This design is an antibody Fv, a heavy and a light variable domain, aimed at a DUF4019 domain-containing protein from Comamonadaceae. The sequence shown may be only one domain of that protein. Every structure here is a computed model, and every change in binding is a model's judgement of those predicted interfaces, not a laboratory measurement.

The target chain reads: MRLFKYFIALMLLISITACNDEDNLNNMKRHVNAFHENYNSGNYEANYKWLTKYSGMTVSLDQYERDFQYIKSKLGDFKESNIQNINFDQTTKDGRKLVRISFDSKFSNGIGKEFFYFGERNEFYRYELFSDNLLR

The starting binder reads: VH: EVQLQESGPSLVKPSQTLSLTCSVTGDPIMFDYWSWIRKFPGNKLEYMGYIAYWSFELYHPSLKSRISITRDTSKNQYYLQLNSVTTEDTATYYCARYQIIYWGQGTSVTVSS VL: DIVLTQSPATLSVTPGDSVSLSCRASQSVSRDLHWYQQKSHESPRLLIKYASTLESGIPSRFSGSGSGTDFTLSINSVETEDFGMYFCQQSLFILYTFGGGTKLEIK

Predicted complex (target, then binder):
Amino acid sequence: MRLFKYFIALMLLISITACNDEDNLNNMKRHVNAFHENYNSGNYEANYKWLTKYSGMTVSLDQYERDFQYIKSKLGDFKESNIQNINFDQTTKDGRKLVRISFDSKFSNGIGKEFFYFGERNEFYRYELFSDNLLR
Amino acid sequence: EVQLQESGPSLVKPSQTLSLTCSVTGDPIMFDYWSWIRKFPGNKLEYMGYIAYWSFELYHPSLKSRISITRDTSKNQYYLQLNSVTTEDTATYYCARYQIIYWGQGTSVTVSS
Amino acid sequence: DIVLTQSPATLSVTPGDSVSLSCRASQSVSRDLHWYQQKSHESPRLLIKYASTLESGIPSRFSGSGSGTDFTLSINSVETEDFGMYFCQQSLFILYTFGGGTKLEIK
């Protein structure tokens, strides 16, 4: 009887944790969608402000905008992506835990691999993009 | 085409810092990440780490206490510093482009007294 | 770490033979596996990207196949310039890892 009560409490705790993890992942996916919408509309400043809030990135807004104008000129608009991997084992050099979401992504003029890094509280920490269209 | 050339000392004494330079020629405005890789005697390859175009680094966990990868965009150069070297750090060192690896020329470094 | 196991360690062949080199990953790397050739006194050279895509300028006698954990590099009718080391490398998980290599040598 008392053991069953503790088992129910443990199951409730596990369920609460699972819901929080799913909510965090859904929030990360919403950020990714917003990132792509901003990319397509040319609102690179919005994406820059998200990254500089947490990442310690030192690139100026002007350089970031020129970089993404160049990316847009080579790849075109974002169209769709598929999640390849969600990695929870990432840490920064200073020990901050990250979640990395990896995508195979289609753009109007090519393909790329995208990596989005989030902190444990959905801090948008880092973005990486690799595409043959960006090779010289 | 982007070309990568490593330079630096071929001999370093134990406990010293190994410092290597990667010189990049061609159009360097890319969103690739610039990596350091080493090949030990016996053909074992180790990915040491990278610096992102926007100055983010990621290092192999076994090296993170003694490695630093930096860049100077005005010179189109990337740098490796490896502190407190031992004979186990004897290897050929390559700079490379991240993701799908496009290798530099390689530079052999011997660590001995 | 993702371990990539290459086999055989050494493959002795006569020019004109057709060969296959194996790379097995300790867990799925999807199609994010690449093949490199390294000849004596040279830097590694990309041959195949994303399991099966031939790099520009690489002869069509090279081909790649596989996905998940099992990958194969095939050389149809080996030529004398093909002797050397061959490495696989995965790019799904950071930091990247390499196979131990296969030495292709003349018999």
């Amino acid at each position: 009887m008392r053991l069953f009560k503790y088992f129910i409490a443990l199951m409730l705790l596990i369920s609460i944790t699972a819901c929080n993890d799913e909510d965090n992942l859904n929030n990360m996916k919403r950020h990714v969608n917003a990132f792509h919408e901003n990319y397509n509309s040319g609102n690179y400043e919005a994406n820059y402000k998200w990254l500089t809030k947490y990442s310690g990135m030192t690139v100026s807004l002007d350089q970031y905008e020129r970089d993404f104008q160049y990316i847009k000129s080579k790849l075109g608009d974002f169209k769709e992506s598929n999640i390849q991997n969600i990695n929870f084992d990432q840490t920064t050099k200073d020990g901050r835990k990250l979640v990395r979401i990896s995508f195979d992504s289609k753009f109007s003029n090519g393909i790329g691999k995208e990596f989005f890094y989030f902190g444990e509280r959905n801090e948008f920490y880092r973005y990486e993009l690799f595409s043959d269209n960006l090779l010289r | 085409e982007v070309q990568l050339q490593e330079s630096g000392p071929s001999l370093v004494k134990p406990s010293q810092t190994l410092s290597l330079t990667c010189s990049v020629t061609g159009d360097p405005i890319m969103f690739d990440y610039w990596s350091w890789i080493r090949k030990f005697p016996g053909n074992k390859l180790e990915y040491m780490g990278y610096i992102a175009y926007w100055s983010f680094e990621l290092y192999h966990p076994s090296l993170k206490s003694r490695i630093s990868i930096t860049r100077d965009t005005s010179k189109n150069q990337y740098y490796l510093q490896l502190n407190s070297v031992t004979t186990e750090d004897t290897a050929t060192y390559y700079c490379a482009r991240y993701q799908i690896i496009y290798w530099g020329q390689g530079t052999s470094v011997t660590v001995s007294s | 770490d993702i371990v990539l196991t290459q086999s055989p360690a050494t493959l002795s062949v006569t020019p004109g033979d057709s060969v296959s080199l194996s790379c097995r990953a300790s867990q799925s790397v999807s199609r994010d596996l690449h093949w490199y050739q390294q000849k004596s006194h040279e830097s590694p050279r990309l041959l195949i990207k994303y399991a099966s895509t031939l790099e520009s300028g690489i002869p069509s006698r090279f081909s790649g196949s596989g996905s998940g954990t099992d990958f194969t590099l095939s050389i149809n009718s080996v030529e004398t310039e093909d002797f050397g080391m061959y490495f696989c490398q995965q790019s799904l998980f950071i930091l990247y890892t390499f196979g131990g290599g296969t030495k292709l040598e003349i018999k």

How does the starting design sit? Residues are numbered sequentially along each chain, and the prefixes H: and L: mark the binder's heavy and light chains. The heavy chain covers a target helix around Asp67 to Ile71 and a strand from Arg126 to Phe130. H:Trp54 is its central contact, packing on target Met57, Val59 and Phe68 and hydrogen-bonding to target Asp67. H:Tyr50 hydrogen-bonds to target Glu128, while H:Phe56 lies on target Arg126. The light chain covers neighboring strands: L:Asp32 forms a salt bridge with target Lys113, L:Ile94 packs on target Arg100, and L:Phe93 rests on target Asn85.

## L:Phe93Glu

What happens when the aromatic ring at L:93, in CDR-L3, gives way to an acid? In the starting design, L:Phe93 packs on target Asn85 and makes no other listed contact.

The replacement is predicted to boost binding by a large margin, and this variant becomes the template. L:Glu93 still packs on target Asn85, now also hydrogen-bonds to it, and forms a salt bridge with target Arg100. Elsewhere, the backbone of H:Trp54 gains a hydrogen bond to target Thr58, although L:Asp32 now lies near the like-charged target Asp104. The likely reason for the gain is charge: an acid suits a polar patch containing an arginine better than a greasy ring does.

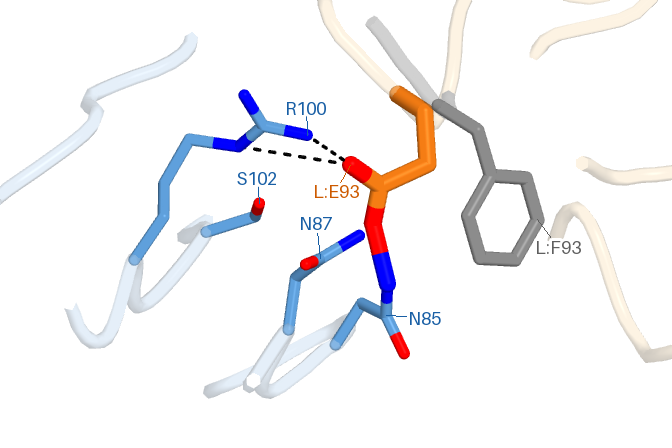
Close-up of L:Phe93Glu, with the old side chain in gray, the new one in orange, and target residues Asn85, Asn87, Arg100 and Ser102 in blue. The close-ups each come from a single predicted structure, whose polar contacts are dashed; the text follows the consensus of the predictions, so the two can differ.

## L:Ser30Asp

Can an acid also serve at L:30, in CDR-L1? In the template, L:Ser30 sits near target Gln84 and Asp104 but makes only marginal contact with either.

This variant is predicted to bind far worse, so the template stays as it is. L:Asp30 does gain a hydrogen bond to target Gln84, but the backbone hydrogen bond from H:Trp54 to target Thr58 disappears. One plausible cost is the placing of a second negative charge in the neighborhood of target Asp104.

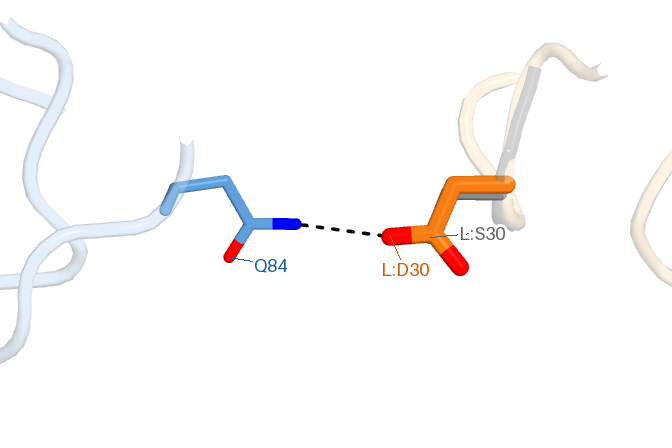
Close-up of L:Ser30Asp, with the old binder laid onto the new pose and target residue Gln84 drawn.

## H:Asp32Leu with L:Ser91Tyr

What if two quiet positions receive larger side chains together? H:Asp32, in CDR-H1, has no steady contact with the target, and L:Ser91, in CDR-L3, only grazes target Lys113.

The pair is predicted to be deleterious, and the template is kept. Yet both newcomers find partners: H:Leu32 packs on target Leu134 and Leu135, and L:Tyr91 packs on target Lys113. H:Gln99 also gains a hydrogen bond to the backbone of target Ser131, while the H:Trp54 backbone bond to target Thr58 is lost. The contacts do not clearly explain the decline, and the pair cannot show which replacement is responsible.

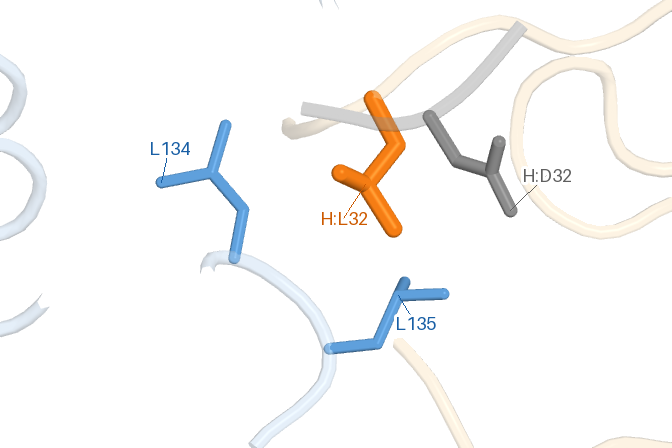
Close-up of H:Asp32Leu, with target residues Leu134 and Leu135 drawn.

## L:Glu93Thr

Does L:93 need its charge, or would a small polar side chain do? In the template, L:Glu93 hydrogen-bonds to and packs on target Asn85, and it pairs with target Arg100 in a salt bridge.

Binding is predicted to diminish greatly, and the template does not change. L:Thr93 keeps no steady contact with the target. H:Trp54 also loses its backbone hydrogen bond to target Thr58 and its packing on target Tyr64. The probable explanation is that threonine, uncharged and shorter, can neither pair with the arginine nor fill the same space.

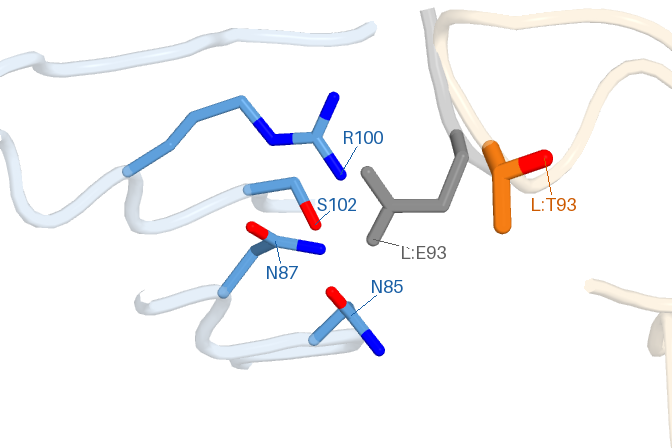
Close-up of L:Glu93Thr, with target residues Asn85, Asn87, Arg100 and Ser102 drawn.

## H:Phe56Gln

Could a polar side chain replace the ring at H:56, in CDR-H2? In the template, H:Phe56 packs on target Met57, Arg126 and Glu128, a mixture of greasy and charged surface.

The replacement is predicted to be strongly deleterious, and the template stands. The model does not settle on a trustworthy placement for this variant, so its new contacts cannot be read. Losing the ring's broad packing may contribute, but that remains a guess.

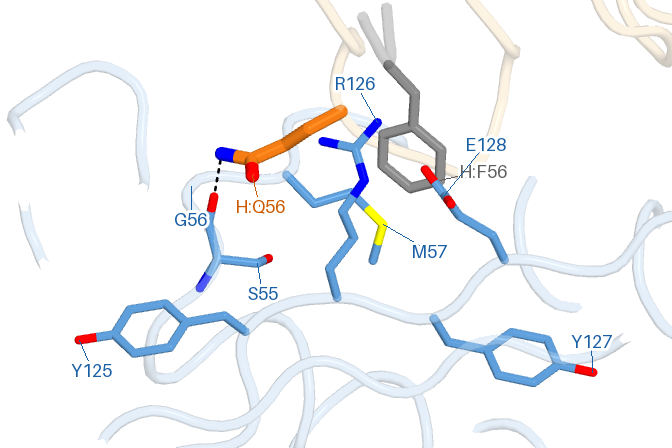
Close-up of H:Phe56Gln, with target residues Ser55, Gly56, Met57, Tyr125, Arg126, Tyr127 and Glu128 drawn.

## H:Asp32Trp

What does a large aromatic side chain do at H:32 when it is the only change? H:Asp32 in the template still has no steady target contact.

This variant is predicted to bind worse, leaving the template in place. H:Trp32 packs on target Leu134 and Leu135, just as leucine did at this position, but the H:Trp54 backbone hydrogen bond to target Thr58 is again missing. Added greasy contact evidently does not ensure a better prediction here, and the contact list does not say why.

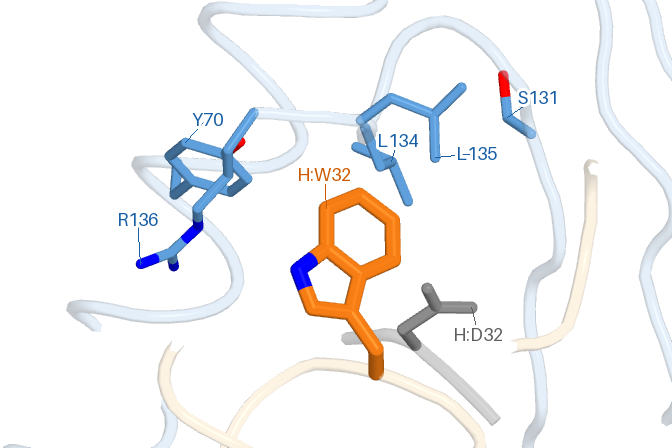
Close-up of H:Asp32Trp, with target residues Tyr70, Ser131, Leu134, Leu135 and Arg136 drawn.

## L:Ile94Pro

How does proline fare at L:94, beside the acid at L:93? In the template, L:Ile94 packs on target Arg100 and Phe115.

The replacement is predicted to be beneficial, and this variant becomes the template. L:Pro94 keeps its packing on target Phe115, and its backbone hydrogen-bonds to target Arg100. L:Glu93 now packs on target Phe115 as well, though the H:Trp54 backbone bond to target Thr58 is lost. A compact, nonpolar side chain probably suits the aromatic surface of Phe115.

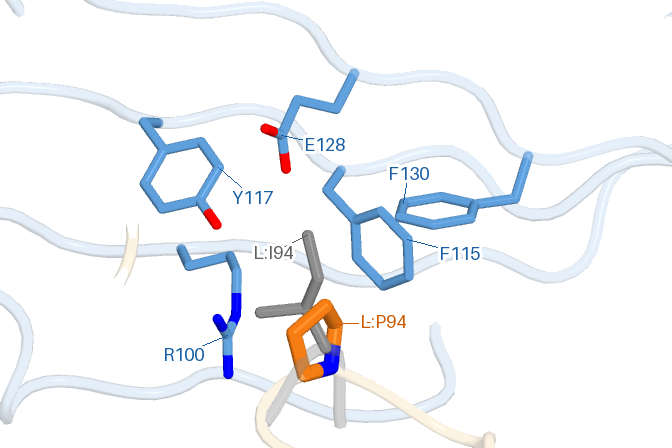
Close-up of L:Ile94Pro, with target residues Arg100, Phe115, Tyr117, Glu128 and Phe130 drawn.

## H:Tyr50Leu with H:Phe56Met

Can two flexible, greasy side chains stand in for two aromatic ones in CDR-H2? In the template, H:Tyr50 hydrogen-bonds to and packs on target Glu128, and H:Phe56 packs on target Met57, Arg126 and Glu128.

Together they are predicted to be highly deleterious, so the template remains. H:Leu50 has no steady target contact, and H:Met56 keeps only the packing on target Arg126. H:Tyr98 also loses its hydrogen bond to the backbone of target Ser131 and its packing on target Leu135. Leucine's side chain cannot hydrogen-bond to Glu128, which likely hurts, but the two effects cannot be separated.

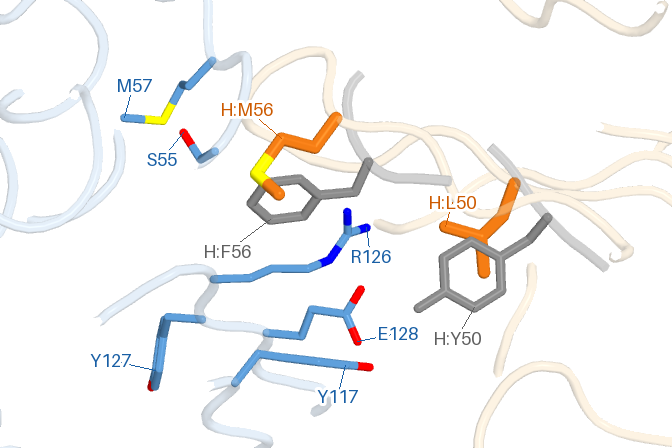
Close-up of H:Phe56Met and H:Tyr50Leu, with target residues Ser55, Met57, Tyr117, Arg126, Tyr127 and Glu128 drawn.

## L:Ser30Asn

Is an uncharged amide acceptable at L:30? L:Ser30 in the template makes only slight contact with target Gln84.

The variant is predicted to bind worse, and the template is unchanged. L:Asn30 gains a hydrogen bond to target Gln84, while L:Glu93 loses its packing on target Phe115. Since asparagine carries no charge, repulsion cannot be the whole story at L:30; the larger side chain may itself be unwelcome.

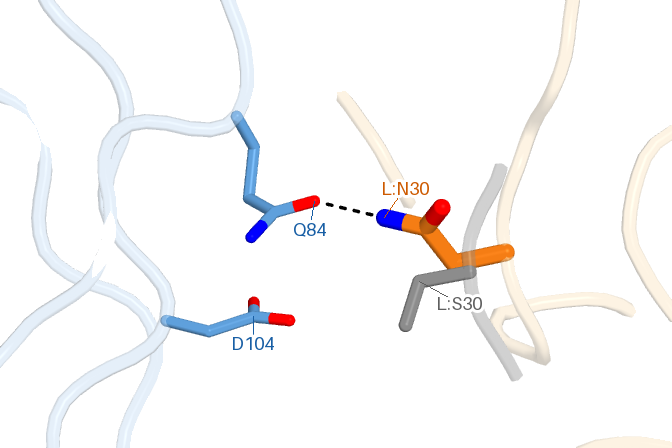
Close-up of L:Ser30Asn, with target residues Gln84 and Asp104 drawn.

## H:Trp54Phe with H:Glu57Thr

Will a smaller ring serve at H:54 while H:57 loses its charge? In the template, H:Trp54 packs on target Met57, Val59, Tyr64, Asp67 and Phe68 and hydrogen-bonds to Asp67. H:Glu57 reaches target Arg126 through a backbone hydrogen bond.

Predicted binding drops sharply, and the template is retained. H:Phe54 keeps all the packing but not the hydrogen bond to Asp67, and H:Thr57 keeps the backbone bond to Arg126. H:Asp27 gains a salt bridge with target Arg136, but H:Tyr98 loses its contacts with target Ser131 and Leu135. The missing polar contact at H:54 is a reasonable suspect, since phenylalanine's side chain cannot hydrogen-bond, though the double change leaves this unproven.

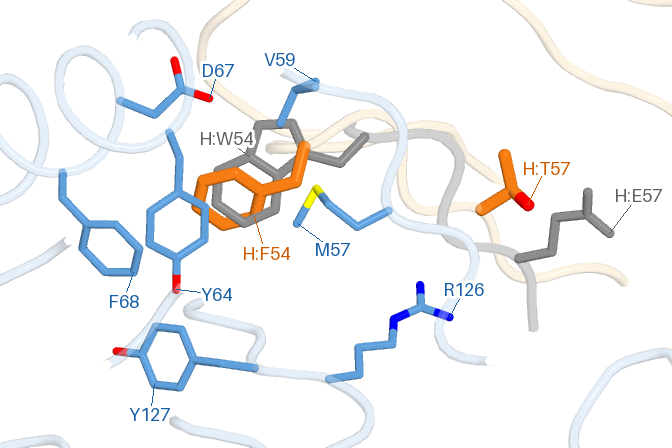
Close-up of H:Trp54Phe and H:Glu57Thr, with target residues Met57, Val59, Tyr64, Asp67, Phe68, Arg126 and Tyr127 drawn.

## L:Glu93Asp

If the charge at L:93 stays but the side chain shortens, what follows? In the template, L:Glu93 hydrogen-bonds to target Asn85 and Ser102, packs on Asn85, Arg100 and Phe115, and forms a salt bridge with Arg100.

Aspartate is predicted to be deleterious here, and the template holds. L:Asp93 retains the salt bridge but none of the other contacts, and L:Pro94 loses its backbone hydrogen bond to target Arg100. The shorter acid probably reaches too little of the surface.

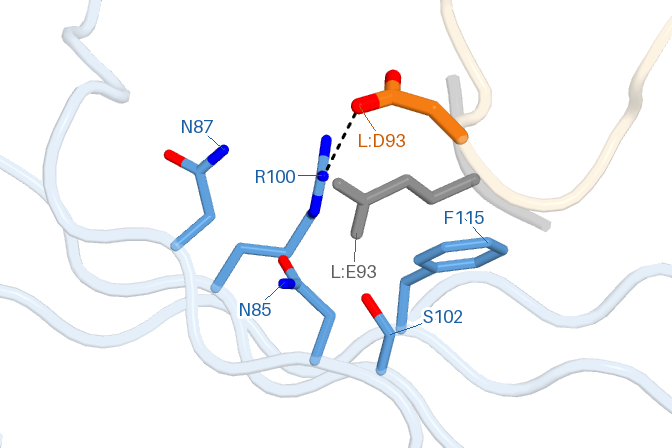
Close-up of L:Glu93Asp, with target residues Asn85, Asn87, Arg100, Ser102 and Phe115 drawn.

## H:Leu58Lys with L:Pro94Thr

What do a new positive charge at H:58 and a polar side chain at L:94 do together? In the template, H:Leu58 only skims target Gln90, Arg100 and Tyr117, while L:Pro94 packs on target Phe115 and its backbone hydrogen-bonds to Arg100.

This variant is predicted to bind far worse, and the template carries on. H:Lys58 hydrogen-bonds to target Gln90 and Tyr117 but lies close to the like-charged Arg100. L:Thr94 packs on target Phe115 and Phe130 without the backbone bond. L:Glu93 also loses its hydrogen bond to target Asn85. Repulsion between lysine and arginine may contribute, but neither replacement can be blamed alone.

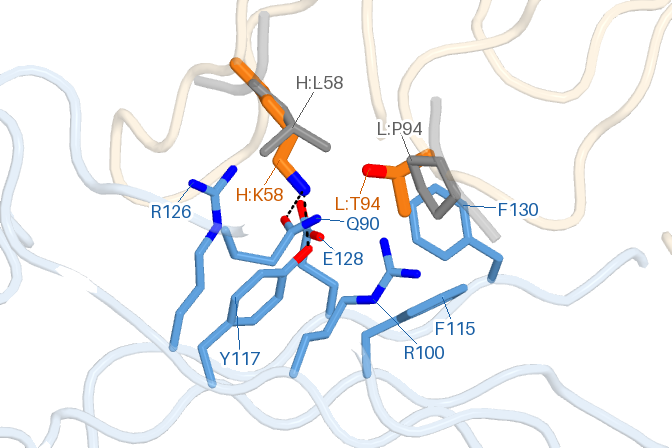
Close-up of L:Pro94Thr and H:Leu58Lys, with target residues Gln90, Arg100, Phe115, Tyr117, Arg126, Glu128 and Phe130 drawn.

## H:Phe56Asn with H:Tyr98Arg

How does the interface respond when two heavy-chain rings become polar or charged? In the template, H:Phe56 packs on target Met57, Arg126 and Glu128. H:Tyr98, in CDR-H3, packs on target Leu135 and hydrogen-bonds to the backbone of Ser131.

The pair is predicted to be beneficial, and this variant becomes the template. H:Asn56 packs on target Arg126 and Glu128 and hydrogen-bonds to Glu128; H:Arg98 keeps the packing on Leu135. H:Tyr50 gains a hydrogen bond to target Arg126, and the backbone bond between H:Trp54 and target Thr58 returns, while H:Tyr33 loses its packing on target Phe130. A compact polar group plausibly suits the charged pair at Arg126 and Glu128, but the credit cannot be divided between the two replacements.

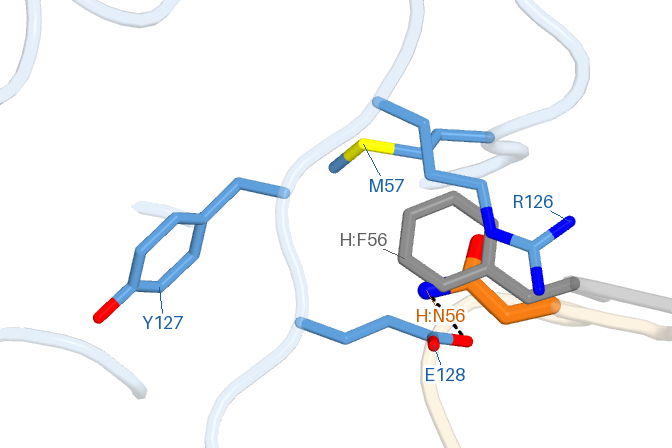
Close-up of H:Phe56Asn, with target residues Met57, Arg126, Tyr127 and Glu128 drawn.

## L:Glu93Asp on the new template

Does the shorter acid behave differently now that the heavy chain has changed? L:Glu93 again hydrogen-bonds to target Asn85 and Ser102, packs on Asn85, Arg100 and Phe115, and forms a salt bridge with Arg100.

It is predicted to diminish binding, and the template is not replaced. L:Asp93 once more keeps only the salt bridge. On the heavy chain, H:Asn56 loses its hydrogen bond to target Glu128, and H:Arg98 its packing on Leu135. Reduced reach remains the simplest inference.

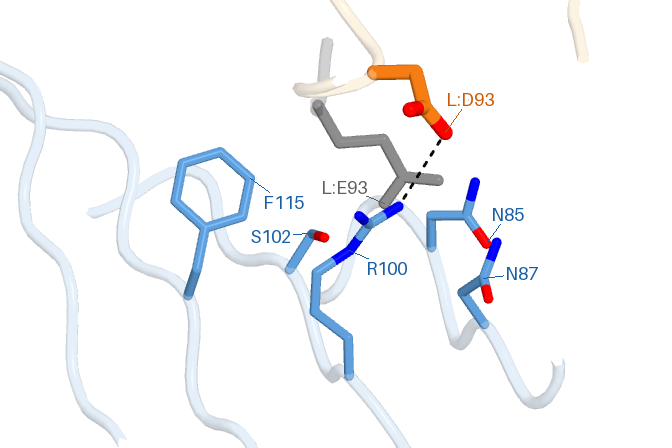
Close-up of L:Glu93Asp, with target residues Asn85, Asn87, Arg100, Ser102 and Phe115 drawn.

## Which design comes out best?

The best design carries L:Phe93Glu, L:Ile94Pro, H:Phe56Asn and H:Tyr98Arg, and is predicted to bind far better than the starting one. Whether it binds in reality is unknown.

The best binder reads: VH: EVQLQESGPSLVKPSQTLSLTCSVTGDPIMFDYWSWIRKFPGNKLEYMGYIAYWSNELYHPSLKSRISITRDTSKNQYYLQLNSVTTEDTATYYCARRQIIYWGQGTSVTVSS VL: DIVLTQSPATLSVTPGDSVSLSCRASQSVSRDLHWYQQKSHESPRLLIKYASTLESGIPSRFSGSGSGTDFTLSINSVETEDFGMYFCQQSLEPLYTFGGGTKLEIK

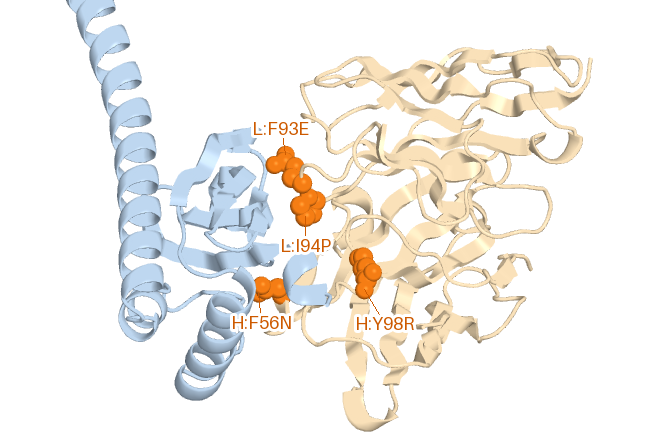
The whole final complex, with the target in pale blue, the binder in pale orange, and the side chains that differ from the start as orange spheres.

## What does this target want from a binder?

At L:93, the predictions favor a long acid. Glutamate reaches target Asn85, Ser102 and Arg100 together; aspartate keeps only the salt bridge, and threonine keeps nothing steady. Next to it, proline at L:94 is favored over isoleucine. Threonine there appears only in a poor pair, so its own effect is uncertain.

On the heavy chain, the predictions favor keeping tryptophan at H:54, for packing along the target's helix and a hydrogen bond to Asp67, and tyrosine at H:50, facing Glu128. Both lessons rest on paired replacements. At H:56, asparagine does well alongside H:Arg98, while glutamine alone fares badly, so polarity by itself is not enough.

What should be avoided? The predictions disfavor enlarging L:Ser30 to aspartate or asparagine, even when a hydrogen bond is gained. They also disfavor tryptophan at H:32, and leucine there fares poorly in a pair, despite new packing on Leu134 and Leu135. A lysine at H:58, near target Arg100, looks risky, though it too is seen only in a pair. The broad lesson is to match charge and reach to the local surface, and not to take an added contact as proof of better binding.